The target was a TrmB N-terminal domain-containing transcription regulator from Ignisphaera, and the sequence used may represent a single domain of it.

Target sequence: MSQQQDLVLKIVELLKYLEVLEGDEKTSHTLDELSKRWGVDADRARGILRKLRREGFVRRTRSGRYKLTLAAKVLIRIYKRVKR

Starting nanobody (VHH): EVQLVESGGRLVRTGGSLRLSCAASGRTSSIYAIGWFRQAPGKEREVVAAIDWNDDLMWHADFVKGRFTISRDNAKNTVYLQMNSLKPEDTAVYYCAALVGGGGRWSFRYWGQGTQVTVSS

Here is the predicted structure of the unmutated complex.
Amino acid sequence: MSQQQDLVLKIVELLKYLEVLEGDEKTSHTLDELSKRWGVDADRARGILRKLRREGFVRRTRSGRYKLTLAAKVLIRIYKRVKR
Amino acid sequence: EVQLVESGGRLVRTGGSLRLSCAASGRTSSIYAIGWFRQAPGKEREVVAAIDWNDDLMWHADFVKGRFTISRDNAKNTVYLQMNSLKPEDTAVYYCAALVGGGGRWSFRYWGQGTQVTVSS
């Protein structure tokens, strides 16, 4: 399996979390909203967000809300269509 | 490090067609995807289309569907944007950018200098 194919599989595993954050340029989410949408408690939601931020898929705004990065938006768009 | 060079932007009439090219050189094995972006004066940069570097997986923005098509020539390390049925609102500087994941963090790190597309009435 190529290096790019390994990466695609990792993105696919994260897609279920990332799709919750999809929206327009103004779309952002609080920790509590994500906790509810993901069906996990706040500590687990923080752990997921920490991983997504480390990967470069999520950023935290000055007001403490969370948004997708440009990289995440493009990757979701490319691979989401394939899954349909 | 990756270098990207756009070409093909010019003045065309409404309804016309144009093909933009994005030639990649350097460490092209580090590229995972190429995106086309555009920015009109006074407006925010927006994503037009994107393509996976090694597969035929691609995406087009709703505002260009049916009119623009992204494609890739692997032998030339070049990504294209075929633009048909052009409208004045397509007037912008068009950029290509490379998505990389080096160092464990994903970003569009490398950008071309842009190519001007102007669509007249």
């Amino acid at each position: 399996m190529s290096q790019q194919q390994d990466l695609v599989l990792k993105i696919v595993e994260l897609l279920k979390y990332l799709e919750v954050l999809e929206g327009d340029e103004k779309t952002s989410h609080t920790l509590d909203e994500l906790s509810k949408r993901w069906g996990v408690d706040a500590d687990r939601a923080r752990g997921i967000l920490r991983k997504l931020r480390r990967e470069g898929f999520v950023r935290r705004t000055r007001s403490g809300r969370y948004k997708l990065t440009l990289a995440a938006k493009v990757l979701i768009r490319i691979y989401k269509r394939v899954k349909r | 490090e990756v270098q990207l060079v756009e070409s093909g932007g010019r003045l065309v009439r409404t309804g016309g067609s144009l093909r933009l090219s994005c030639a990649a050189s350097g460490r092209t094995s580090s590229i995972y995807a190429i995106g086309w972006f555009r920015q009109a004066p006074g407006k925010e940069r927006e994503v037009v289309a994107a393509i996976d570097w090694n597969d035929d997986l691609m995406w087009h923005a709703d505002f260009v569907k049916g009119r623009f098509t992204i494609s890739r020539d692997n032998a030339k390390n070049t990504v294209y944007l075929q633009m048909n049925s052009l409208k004045p609102e397509d007037t912008a500087v068009y950029y290509c950018a490379a998505l990389v994941g080096g160092g464990g963090r994903w970003s569009f790190r490398y950008w071309g200098q842009g190519t001007q597309v102007t669509v007249s009435s």

The site was mostly helical. The target offered a hydrophobic surface made of Leu7, Phe57, Leu70, Ala71, Val74, Leu75 and Ile78, along with polar residues including Gln3, Gln4 and the stretch from Arg53 to Glu55. All structures and binding outcomes described here were computational predictions, and none came from an assay. Residues were numbered sequentially along each chain, without an antibody numbering scheme. Each candidate was compared with the parent sequence, meaning the best design up to that point.

The first candidate, R105S in CDR3, was predicted to be deleterious. Binder Arg105 had hydrogen-bonded to the backbone of target Arg53 and rested against Gly56. Serine was probably too short to do the same, although no reliable complex emerged to confirm this.

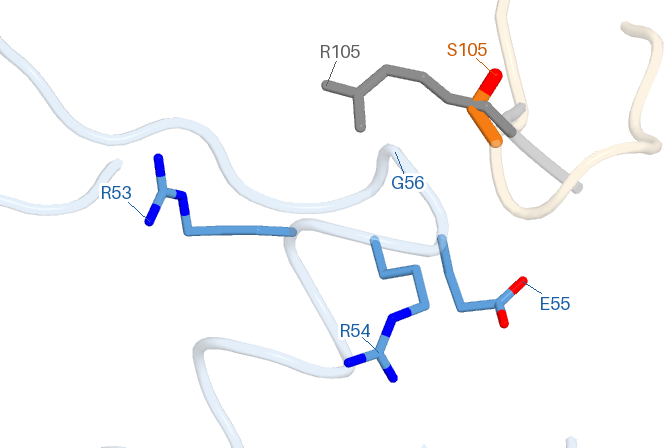
R105S beside target Arg53, Arg54, Glu55 and Gly56, with the old side chain in gray, the new one in orange and target residues in blue. In every panel, a dashed line is a polar contact in that particular model; the text counts only contacts that most of the models share.

I51P in CDR2 was disfavored by the calculation. Binder Ile51 had only grazed target Ile78, so lost contact hardly explained why the variant could not be placed with confidence. Proline lacks a backbone NH and restricts the chain, and it may have distorted the support for neighboring interface residues.

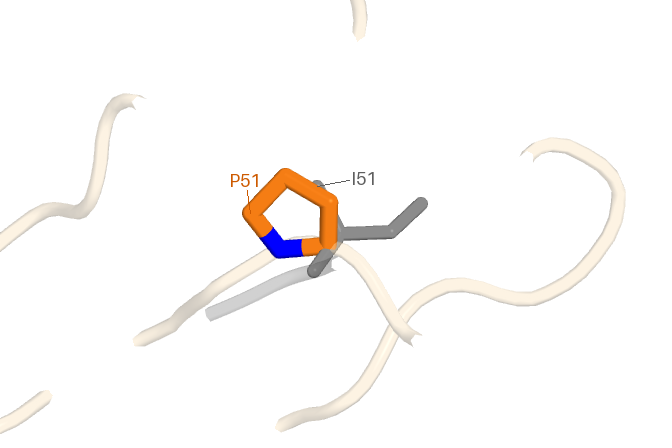
I51P, with no target residue near enough to be drawn.

Next door, A50F was expected to reduce affinity. The methyl group of binder Ala50 already lay against target Ile78, which suggested little room for a phenyl ring. Crowding remained an inference, since the variant's binding mode was uncertain.

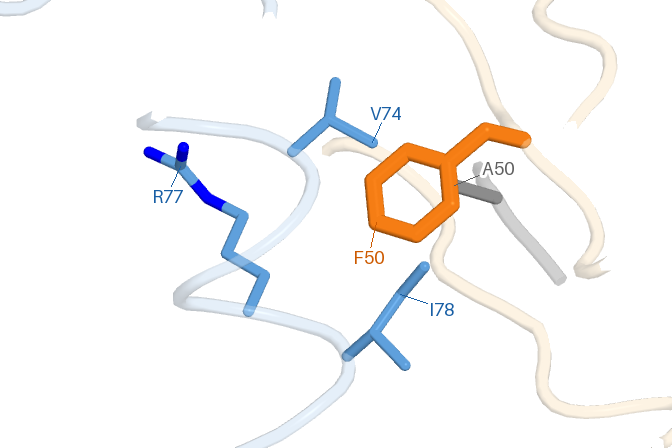
A50F with target Val74, Arg77 and Ile78.

The calculation strongly disfavored F108A in CDR3. Binder Phe108 had covered target Leu70, Ala71 and Val74, a nonpolar helical patch well suited to a broad ring. Alanine gave no dependable model of the complex, presumably because a methyl group could bury little of that surface.

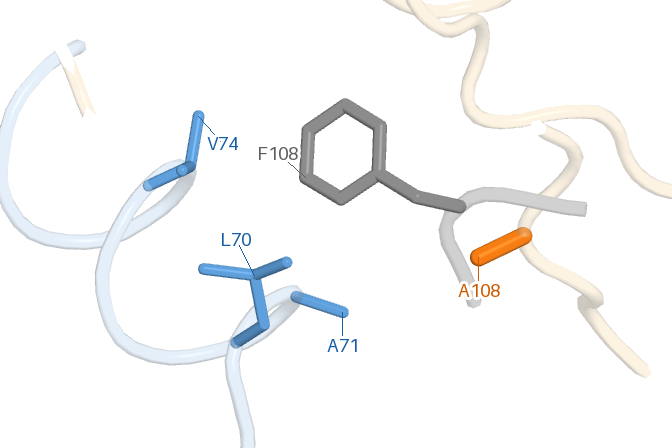
F108A laid onto the earlier design's pose, with target Leu70, Ala71 and Val74.

R105W was predicted to be strongly deleterious. It exchanged the binder's flexible, cationic arginine for a rigid aromatic group, and the bound arrangement became unclear. Bulk alone apparently could not replace a side chain able to reach the backbone of target Arg53.

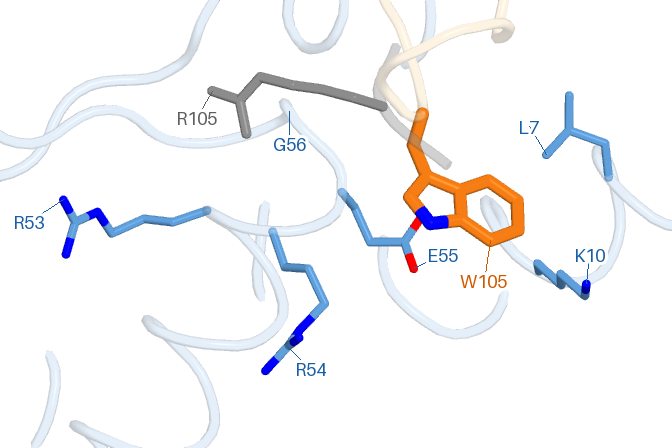
R105W laid onto the earlier design's pose, with target Leu7, Lys10 and Arg53 through Gly56.

A large loss of affinity was expected for W106V in CDR3. Binder Trp106 had nestled against target Leu7, Phe57 and Leu75 while forming a main-chain hydrogen bond with the backbone of Glu55. Valine kept the hydrophobic character but yielded no trustworthy pose, suggesting that the breadth of the indole was needed to span these residues.

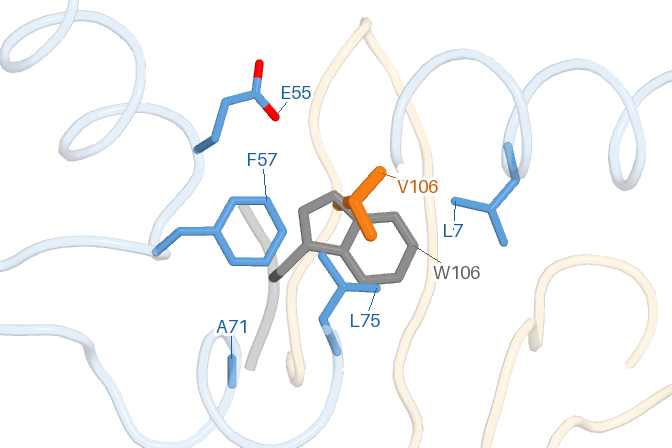
W106V with target Leu7, Glu55, Phe57, Ala71 and Leu75.

The R105D candidate was disfavored by the calculation, and its placement on the target was unresolved. An aspartate side chain could not donate the hydrogen bond to the backbone of target Arg53, and might also have been repelled by Glu55. With serine, tryptophan and aspartate all disfavored, this binder position seemed to prefer arginine's combination of reach, flexibility and positive charge.

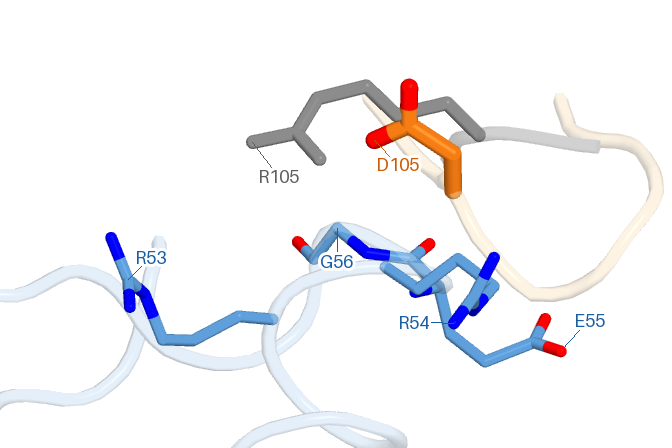
R105D laid onto the earlier design's pose, with target Arg53 through Gly56.

In CDR1, I31Y was predicted to be neutral and was not kept. Binder Ile31 had just brushed target Gln4, and tyrosine found no lasting contact, so little was lost or gained.

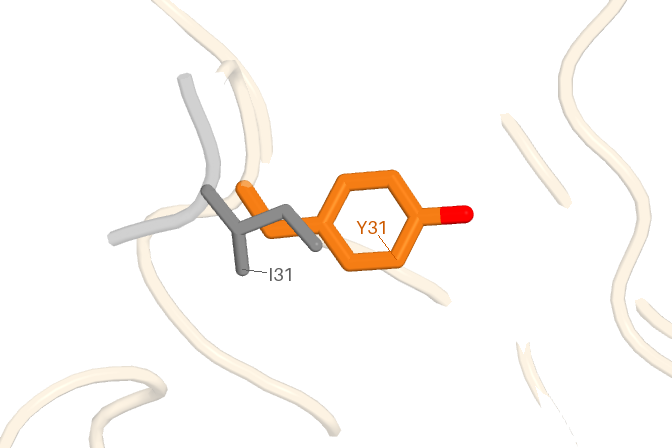
I31Y, with no target residue within drawing distance.

W59Q in CDR2 was expected to reduce affinity sharply. Binder Trp59 had lain against target Arg77, a pairing in which an indole can shield arginine's aliphatic stem or attract its charged end. Glutamine offered no comparable flat surface, which may explain why no convincing complex was obtained. The starting nanobody remained the parent sequence.

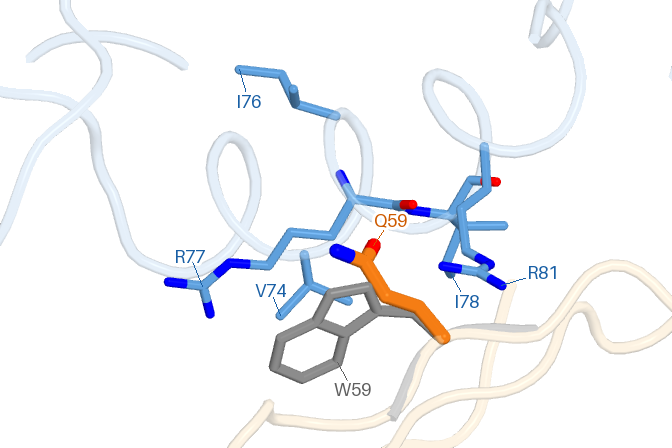
W59Q laid onto the earlier design's pose, with target Val74, Arg77, Ile78 and Arg81.

The calculation strongly favored D55G in CDR2, which became the parent sequence. Neither aspartate nor glycine at this binder position touched the target consistently. Elsewhere, binder Arg105 gained packing against target Glu55, while binder Asp52 lost its hydrogen bond to target Tyr79. These shifts did not readily account for so large an effect. Glycine may have eased the loop's turn, or removing a negative charge may have helped.

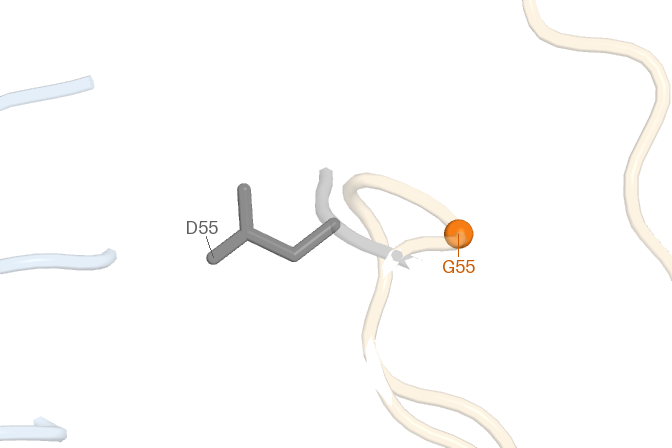
D55G with the old binder laid onto the new pose and no target residue close enough to be drawn.

On that background, G101K in CDR3 was predicted to be beneficial and was carried forward. Binder Gly101 had made no persistent contact, whereas lysine lightly touched target Asp6. Attraction between opposite charges was a plausible reason, though the direct contact was marginal.

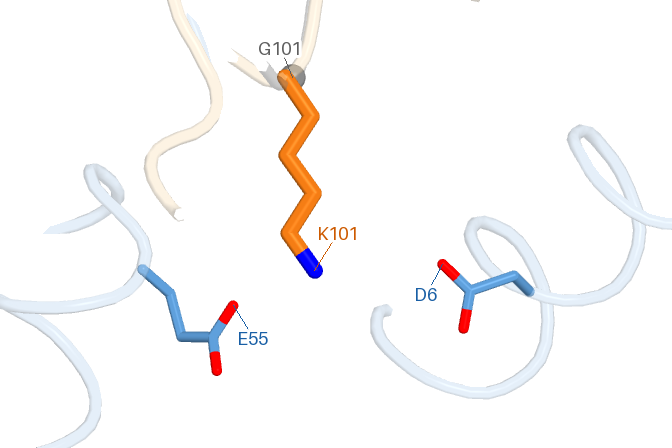
G101K with target Asp6 and Glu55.

D52I in CDR2 left the predicted affinity about the same. Binder Asp52 had by then only skimmed target Gln4, Ile78 and Tyr79, and isoleucine settled against the latter two. Binder Tyr32 gained packing with target Leu75 and a hydrogen bond to Tyr79, and binder Glu44 met target Glu25. However, backbone hydrogen bonds were lost from binder Ser29 and Ile31 to target Gln3, and from binder Tyr32 to target Gln4. The gains and losses appeared to cancel, and the mutation was set aside.

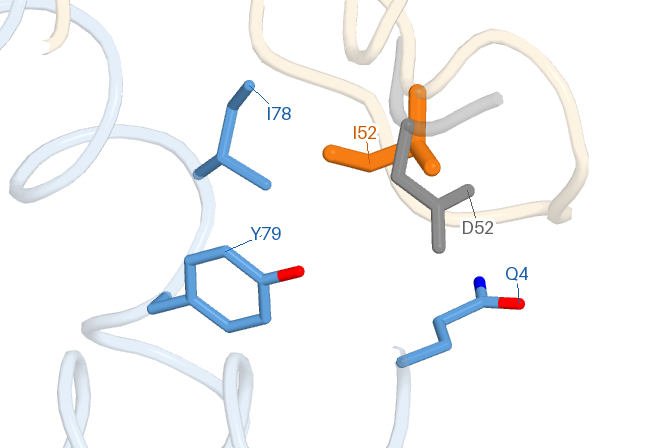
D52I with target Gln4, Ile78 and Tyr79.

Y32S in CDR1 was predicted to be neutral. Binder Tyr32 had leaned on target Gln3 and Leu7 and made a backbone hydrogen bond to Gln4, whereas serine scarcely reached any of the three. The backbone hydrogen bonds from binder Ser29 and Ile31 to target Gln3 also disappeared. In apparent compensation, binder Lys101 formed a salt bridge with target Glu55, and binder Trp106 packed against target Gln3. The parent sequence was unchanged.

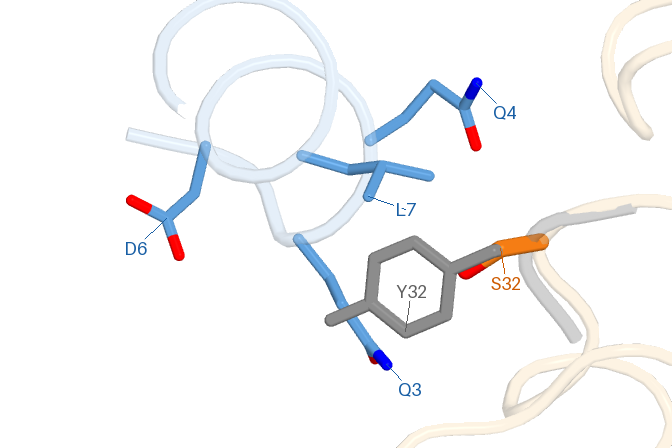
Y32S with target Gln3, Gln4, Asp6 and Leu7.

The calculation neither favored nor disfavored G104L in CDR3, and it was not retained. Binder Gly104 had made glancing contact with target Arg54 and Glu55, and leucine lay more fully against Arg54. Packing against a flexible, charged side chain perhaps offered too little to matter.

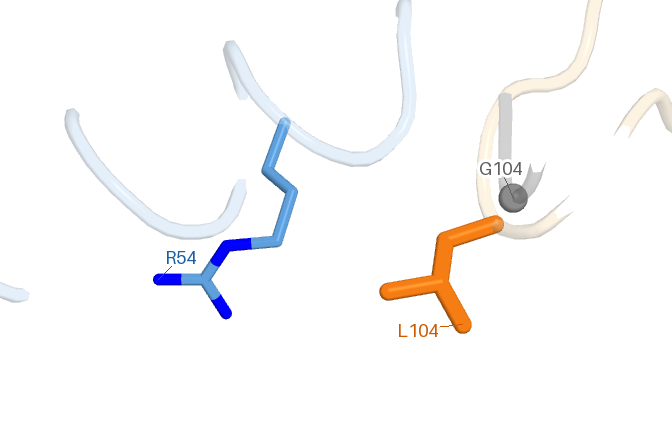
G104L with target Arg54.

Y32G was expected to enhance affinity and became the parent sequence. In place of tyrosine's packing and backbone hydrogen bond, binder Gly32 kept only faint contact with target Gln4 and Leu7. As with serine, binder Lys101 bridged to target Glu55, binder Trp106 reached target Gln3, and binder Ser29 and Ile31 lost their backbone bonds to that glutamine. Binder Leu57 also lost its packing with target Ile78. Because the neutral serine variant had gained the same contacts, they could not by themselves explain the improvement. Glycine's backbone freedom, or its lack of a side chain, may have accommodated the arrangement more easily.

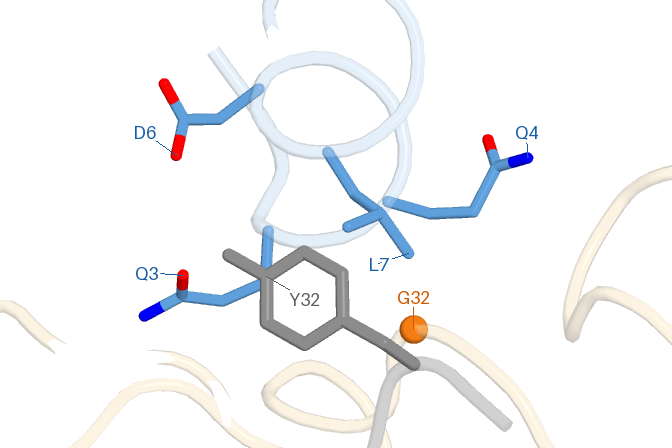
Y32G with target Gln3, Gln4, Asp6 and Leu7.

For I31L, no appreciable change in affinity was predicted, and the parent sequence stood. Leucine, like isoleucine, hardly touched target Gln4, consistent with a peripheral position in CDR1. Binder Lys101 came near the like charge of target Lys10, without an evident net cost.

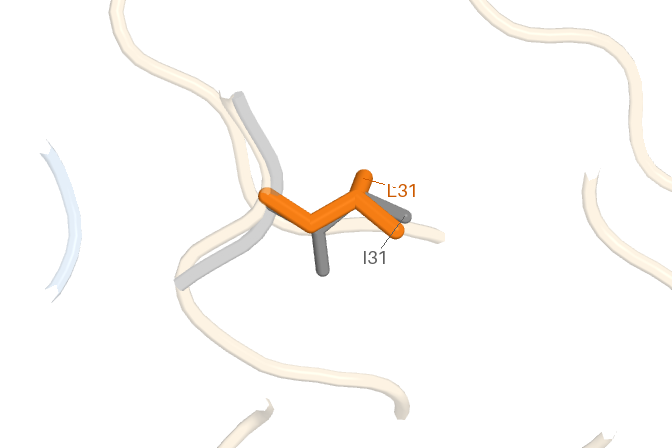
I31L, with no target residue close enough to appear.

The best design overall was Y32G+D55G+G101K, which the calculation strongly favored over the starting nanobody and whose interface was modelled with confidence.

Final sequence: EVQLVESGGRLVRTGGSLRLSCAASGRTSSIGAIGWFRQAPGKEREVVAAIDWNGDLMWHADFVKGRFTISRDNAKNTVYLQMNSLKPEDTAVYYCAALVKGGGRWSFRYWGQGTQVTVSS

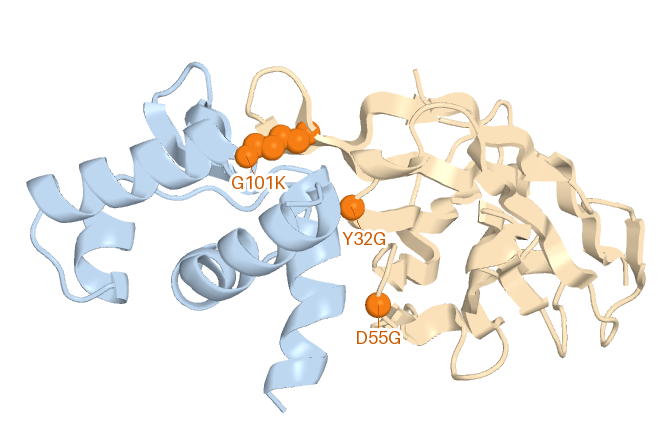
The whole final complex, with the target in pale blue, the binder in pale orange and the side chains that differ from the start as orange spheres.

Taken together, the predictions favored a binder that met this target with large aromatic side chains. In the final model, binder Trp106 lay against target Gln3, Leu7 and Phe57 and bonded to the backbone of Glu55. Binder Phe108 covered target Leu70, Ala71 and Val74, and binder Trp59 covered target Arg77 and Ile78. A smaller residue at any of these three positions carried a large predicted penalty. Further hydrophobic contacts, not tested by mutation, came from binder Phe37 and Trp111 on target Leu70, binder Leu99 on target Leu7, Ala71 and Leu75, and binder Leu57 on target Tyr79 and Val82.

Around that core, the predictions favored long, positive side chains: binder Arg105 beside target Glu55 and Gly56, and binder Lys101, which in the final model formed salt bridges with target Asp6 and Glu55. They also favored small residues in the binder, with alanine at position 50 and glycine at 32 and 55, while the hydrophobic replacements tried at 31, 52 and 104 brought no predicted benefit. The changes to avoid were shrinking the three aromatic anchors, replacing Arg105, putting a bulky ring at position 50 and introducing proline at 51.